# A nanobody against the helical face of a bacterial monooxygenase

The binder covered a mostly helical surface of a bacterial antibiotic biosynthesis monooxygenase, where leucines, alanines and phenylalanines lay among a few charged side chains, with strand residues along the edge. Computation, rather than experiment, supplied every structure and binding outcome described here.

Target sequence: MIYGVVSVRVKAGKLREFLELFKSNAITVRQEKGCIQYIPVVDIDVSLPIQALDKNVVTILETWESLAALRDHFATPHMAAYFKKEKDLIEGVSLKMLQEA

Starting nanobody sequence: QVQLVETGGGLVQAGGSLRLSCAASGNIKGIIEMGWFRQAPGKQRELVAAIFLDELTDYADSVKGRFTISRDNTKGSVYLQMNSLKPEDTAVYYCAAWDVLAGGSGYNYWGRGTQVTVSS

Backbone model:
Amino acid sequence: MIYGVVSVRVKAGKLREFLELFKSNAITVRQEKGCIQYIPVVDIDVSLPIQALDKNVVTILETWESLAALRDHFATPHMAAYFKKEKDLIEGVSLKMLQEA
Amino acid sequence: QVQLVETGGGLVQAGGSLRLSCAASGNIKGIIEMGWFRQAPGKQRELVAAIFLDELTDYADSVKGRFTISRDNTKGSVYLQMNSLKPEDTAVYYCAAWDVLAGGSGYNYWGRGTQVTVSS
């Protein structure tokens, strides 16, 4: 199991458009071999003193069966098309690739 | 835009070793895989080794156990350690990068290549 946490910083005023684009592509992504989870999430304020909040960041929670499945995901035509469309909606992306400790 | 520059090629006797280096510059944040390809005169360019996200490696059967691909923790640099070199390894070696943000699927940036010549 490979876990991905992707932090997407969205341009001001583009959040609705970004989420529509992402969710549309996610329907196709979830049909990919080895895709277990692929979901956009946003911060929820639960008023814990240690909680960090960033309203401009959409977090993508991903789970893949293997690194090979993740590599195949990046090679799909729908991801190439998605990356072209997202670039005008975002300011930055960071990726954490994780495994169970 | 990404630029790739190979170094470390040259002439070496059979059984010897070389270490190729590739420096990537420019906007490298979209690079998910880097690799080494080679092309001998009159032959098609072939994959030698690739590394995906600093973890998943792939090697041509002809180089398994002799060549090692690695990435540096700093940025965009990839290396090919070539041991037990054979005359059949003689080729121009190209560094390549797969940048998902550049569009398309697969390798979309290429270096100019470095000559490796293995004498018997």

Numbering is sequential along each chain, not by an antibody scheme. In the binder's CDR1, Ile32 rested on target Phe74, and Glu33 formed a salt bridge with target Arg71. CDR2 covered the target from Leu67 to Phe74, while CDR3 reached from Arg71 to Phe83. Each round mutated the template, meaning the best design so far.

## CDR2 and the flanks of CDR3

Round 1 tried L53Q with S105E, and predicted affinity was sharply lowered relative to the template. Binder Leu53 had grazed target Leu70 and Met97, and Ser105 had sat against target Ala75. The variant could not be placed reliably. Both mutations brought more polarity to nonpolar surface, a plausible cost, and neither was kept.

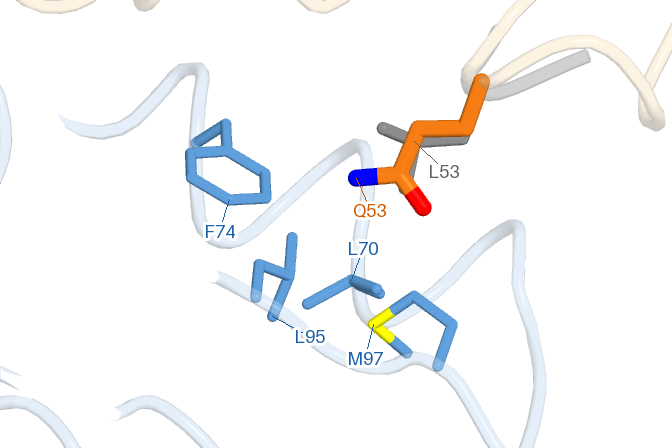
L53Q laid onto the earlier pose, with the old side chain gray, the new one orange, and target Leu70, Phe74, Leu95 and Met97 blue. These views use one predicted model apiece and draw its polar contacts as dashes; only those that persist from model to model count as bonds in the text.

When the binder took on F52W and L56I in round 2, its modelled engagement was severely impaired. Binder Phe52 had nestled against target Leu70, Arg71 and Phe74, and Leu56 against target Leu67 and Ala68. No dependable pose emerged. Both replacements were hydrophobic, so shape may have been the problem, through the larger ring or the shifted branch.

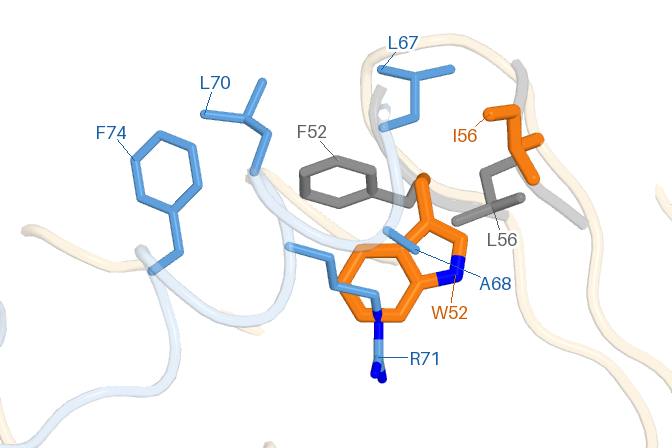
F52W and L56I laid onto the earlier pose, beside target Leu67, Ala68, Leu70, Arg71 and Phe74.

Putting L56D and L101Y into the binder in round 3 made predicted affinity fall steeply. Binder Leu56 had covered target Leu67 and Ala68, whereas Leu101 had only brushed target Glu86. The new placement was uncertain, but a carboxylate would probably have been costly to bury against leucine and alanine.

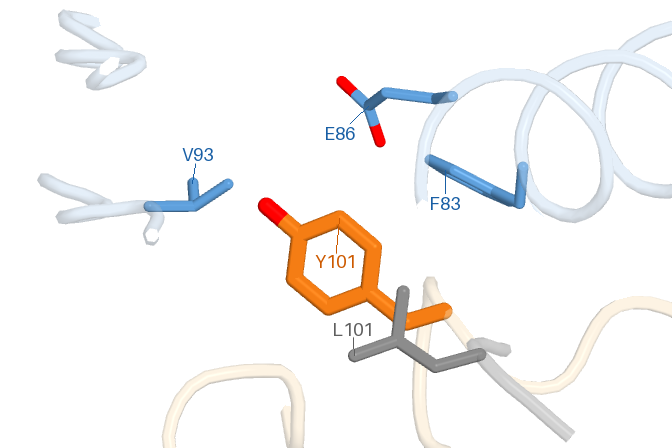
L101Y with target Phe83, Glu86 and Val93.

## The center, around target Arg71 and Phe74

For E33D in round 4, the computed effect on binding was unfavorable. Binder Glu33 had paired with target Arg71, and the Asp33 variant gave no trustworthy pose. Aspartate kept the charge but was one methylene shorter, suggesting that the salt bridge depended on reach. The starting design remained the template.

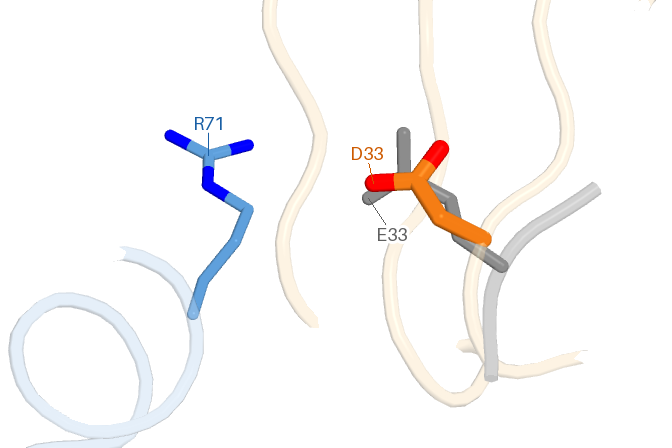
E33D with target Arg71.

Round 5 brought V100F and S105T, and predicted affinity was raised. Binder Phe100 lay on target Phe74 and Phe83 as valine had, and Thr105 stayed on target Ala75. The backbone of binder Leu101 also gained a hydrogen bond to target Lys87. Fuller packing or a small loop shift may have helped, though neither mutation could be credited alone. Both entered the template.

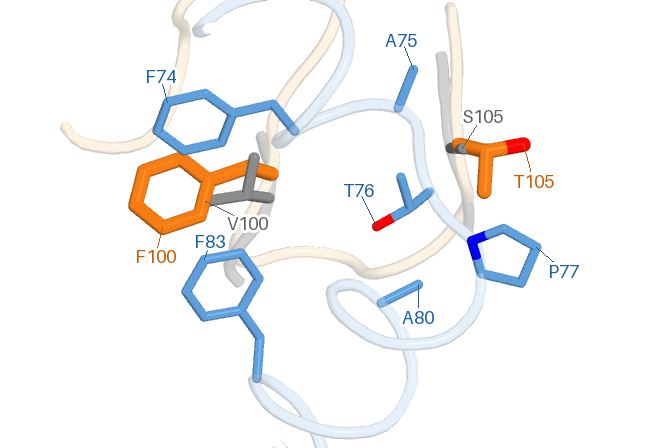
V100F and S105T with target Phe74, Ala75, Pro77, Ala80 and Phe83.

Once the binder took on W98M and G104S in round 6, its expected engagement was greatly impaired. Binder Trp98 had spanned target Arg71, Phe74 and Ala75, while Gly104 had skimmed target Ala80. The variant had no clear placement. Methionine may have failed to replace the broad indole surface, or serine may have strained a loop that relied on glycine.

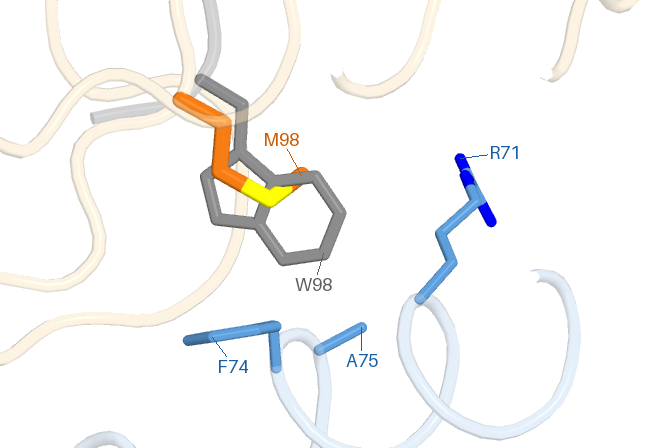
W98M with target Arg71, Phe74 and Ala75.

## The edges, around binder positions 53 and 101

With L53K put into the binder in round 7, predicted affinity fell sharply. Leu53 had made only glancing contact with target Leu67 and Leu70, yet the lysine variant could not be positioned with confidence. This nonpolar edge seemed to suit a charge poorly, or leucine may have helped shape CDR2.

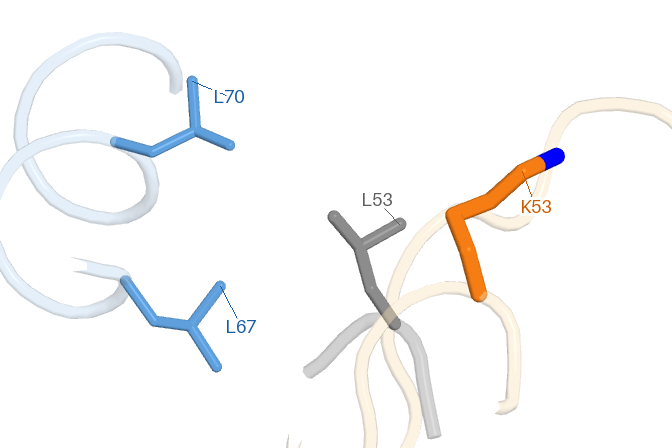
L53K with target Leu67 and Leu70.

For L101Y alone in round 8, the computed effect on binding was essentially null. Binder Tyr101 lay against target Lys87 and Val93, but lacked the backbone hydrogen bond that Leu101 had made to Lys87. The gain and loss may have cancelled, and the template was unchanged. This tolerance pointed toward L56D as the problem in round 3, albeit on a different template.

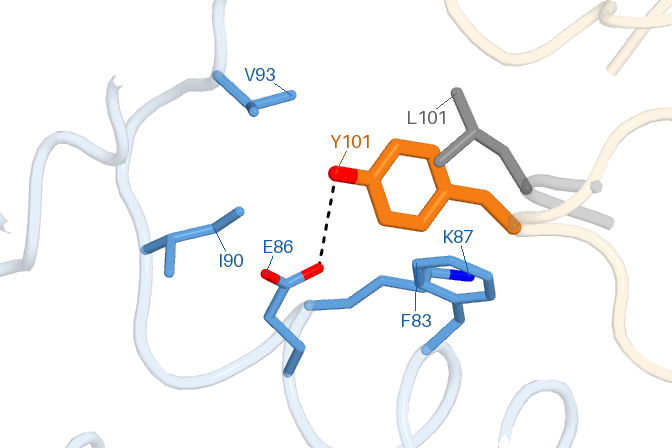
L101Y with target Phe83, Glu86, Lys87, Ile90 and Val93.

Round 9 paired L53F with L56Y, and predicted affinity was much lower than the template's. Binder Leu53 had lightly met target Leu67 and Leu70, and Leu56 had rested on target Leu67 and Ala68. The new contacts could not be established, but one or both rings may have been too bulky for this part of CDR2.

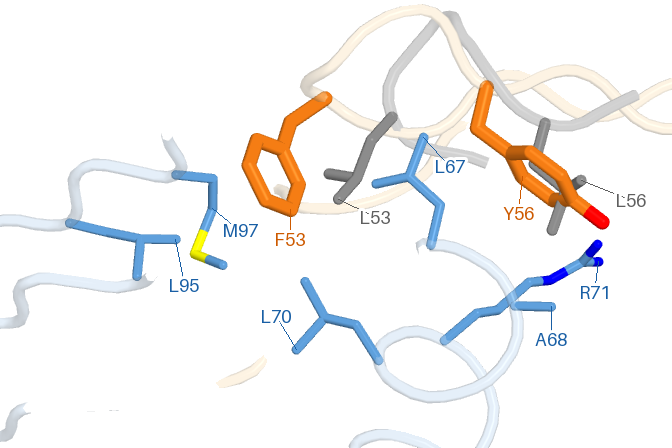
L53F and L56Y with target Leu67, Ala68, Leu70, Arg71 and Met97.

When the binder took on F100V and L101Y in round 10, its modelled engagement was enhanced. The restored Val100 still met target Phe74 and Phe83. Binder Tyr101 kept the backbone hydrogen bond to target Lys87, settled against target Phe83 and Lys87, and added a hydrogen bond to target Glu86. The same tyrosine had brought no gain beside Phe100, so the smaller neighbor probably let it seat better. Both mutations were carried forward.

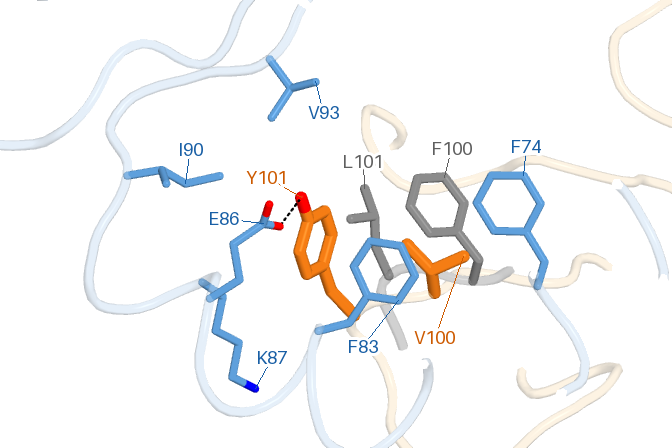
F100V and L101Y with target Phe74, Phe83, Glu86 and Lys87.

Putting Y101Q and T105I into the binder in round 11 made predicted affinity fall. Binder Gln101 retained the backbone bond to target Lys87 but lost the ring's packing and the bond to target Glu86. Binder Ile105 reached beyond target Ala75 to Pro77 and Ala80. Losing tyrosine seemed the likelier cause, although isoleucine was not tested alone.

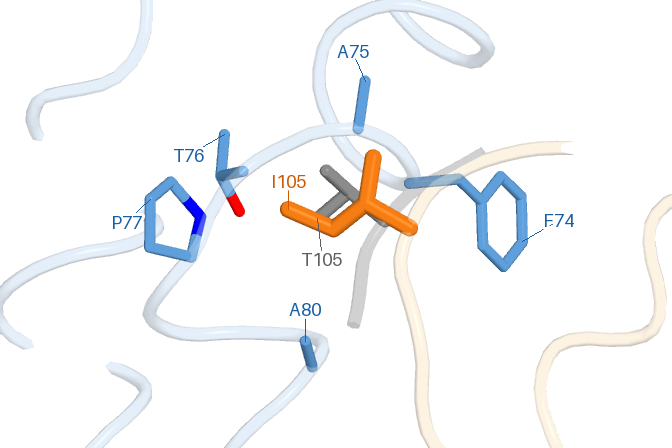
T105I with target Ala75, Thr76, Pro77 and Ala80.

## The CDR2 turn and the central contacts

For D54G in round 12, the computed effect on binding was favorable. Neither aspartate nor glycine at this binder position held a steady contact with the target, so contacts did not explain the gain. Glycine may have eased the CDR2 turn or removed an unhelpful charge. It joined the template.

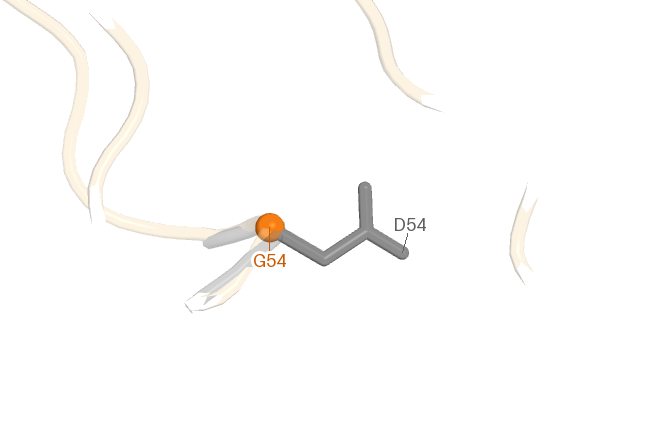
D54G, with no target residue close enough to be drawn.

Round 13 combined E33Q and V100Q, and predicted affinity was greatly lowered. Binder Gln33 only grazed target Arg71, without the salt bridge. Binder Gln100 still lay on target Phe74 and Phe83, but offered those rings a polar amide, and Tyr101 lost its hydrogen bond to target Glu86. Any of these changes could have contributed.

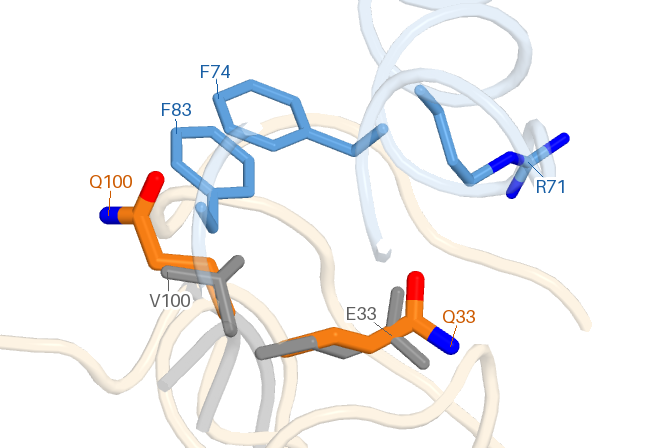
E33Q and V100Q with target Arg71, Phe74 and Phe83.

After the binder took on W98D and Y101R in round 14, its expected engagement was badly impaired. Binder Trp98 had covered target Arg71, Phe74 and Ala75, and Tyr101 had engaged target Phe83, Glu86 and Lys87. No reliable complex emerged. The new charges had potential partners nearby, but apparently could not substitute for the aromatic surfaces.

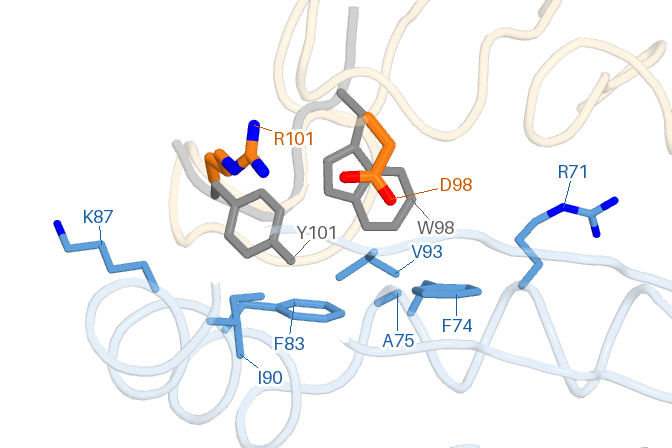
W98D and Y101R with target Arg71, Phe74, Ala75, Phe83 and Lys87.

With E55L and G106S put into the binder in round 15, predicted affinity rose. Binder Leu55 leaned on target Leu67 as glutamate had, while position 106 in CDR3 made no lasting contact before or after. Pairing leucine with leucine was the more obvious explanation, though serine might have influenced the loop. Both mutations were kept.

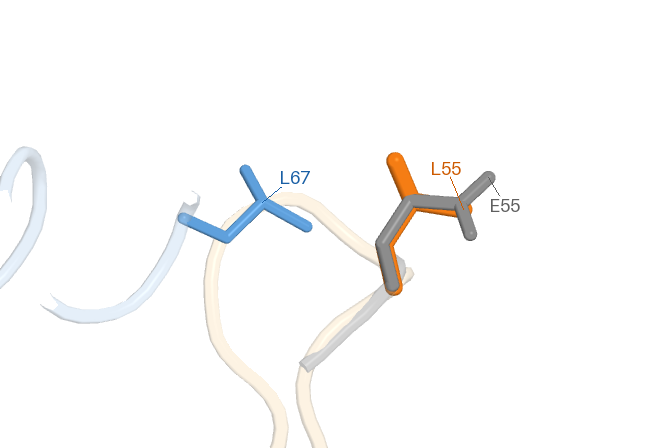
E55L with target Leu67.

For F52V with T105D in round 16, the computed effect on binding was strongly unfavorable. Binder Val52 kept contact with target Arg71 but lost Leu70 and Phe74, which binder Leu53 now covered instead. Binder Asp105 scarcely reached target Ala75, where threonine had rested. The missing ring, the charge beside alanine, or both probably outweighed that rearrangement, and the template stood.

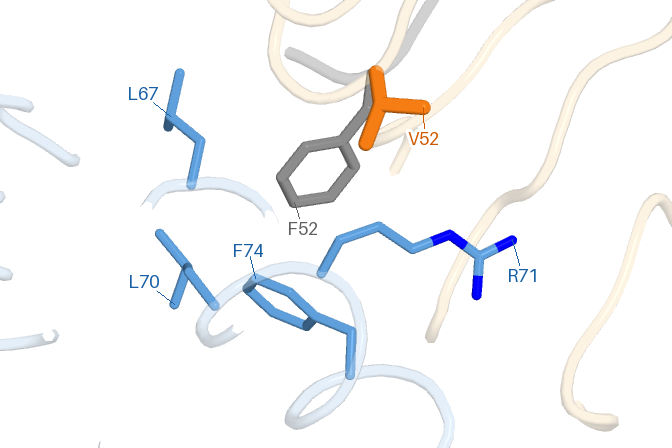
F52V with target Leu67, Leu70, Arg71 and Phe74.

## The whole interface

The best design came from round 15 and differed from the start by D54G, E55L, L101Y, S105T and G106S. It was predicted to bind far better than the starting nanobody, with a confidently modelled interface.

Final sequence: QVQLVETGGGLVQAGGSLRLSCAASGNIKGIIEMGWFRQAPGKQRELVAAIFLGLLTDYADSVKGRFTISRDNTKGSVYLQMNSLKPEDTAVYYCAAWDVYAGGTSYNYWGRGTQVTVSS

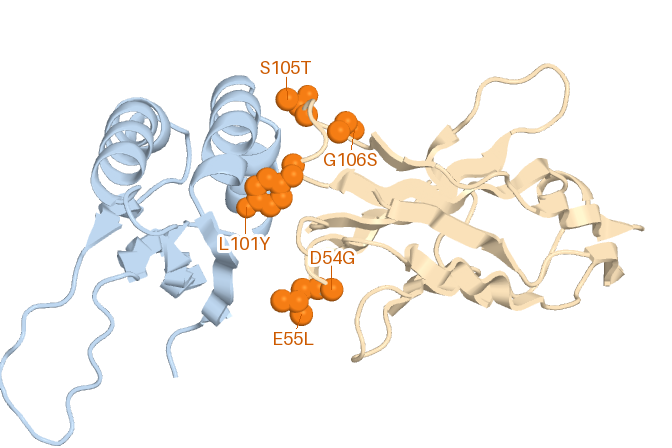
The final complex, with the target pale blue, the binder pale orange, and side chains that differ from the start as orange spheres.

The predictions favored a binder with aromatic Phe52 and Trp98 over target Arg71 and Phe74, supported by Ile32 and by a glutamate at 33 long enough to reach the arginine. Near target Leu67, they favored leucines at binder positions 53, 55 and 56, with glycine at 54. In CDR3, they favored compact Val100 beside Tyr101, which engaged target Phe83, Glu86 and Lys87, and a small, neutral threonine at 105 against target Ala75.

Designs fared worse when they shortened or neutralized binder Glu33, put charge or aromatic bulk at 53 or 56, placed an acid at 105, or replaced Phe52, Trp98 or Tyr101. Among those losses, only E33D and L53K were isolated, so the other cautions rested on paired mutations.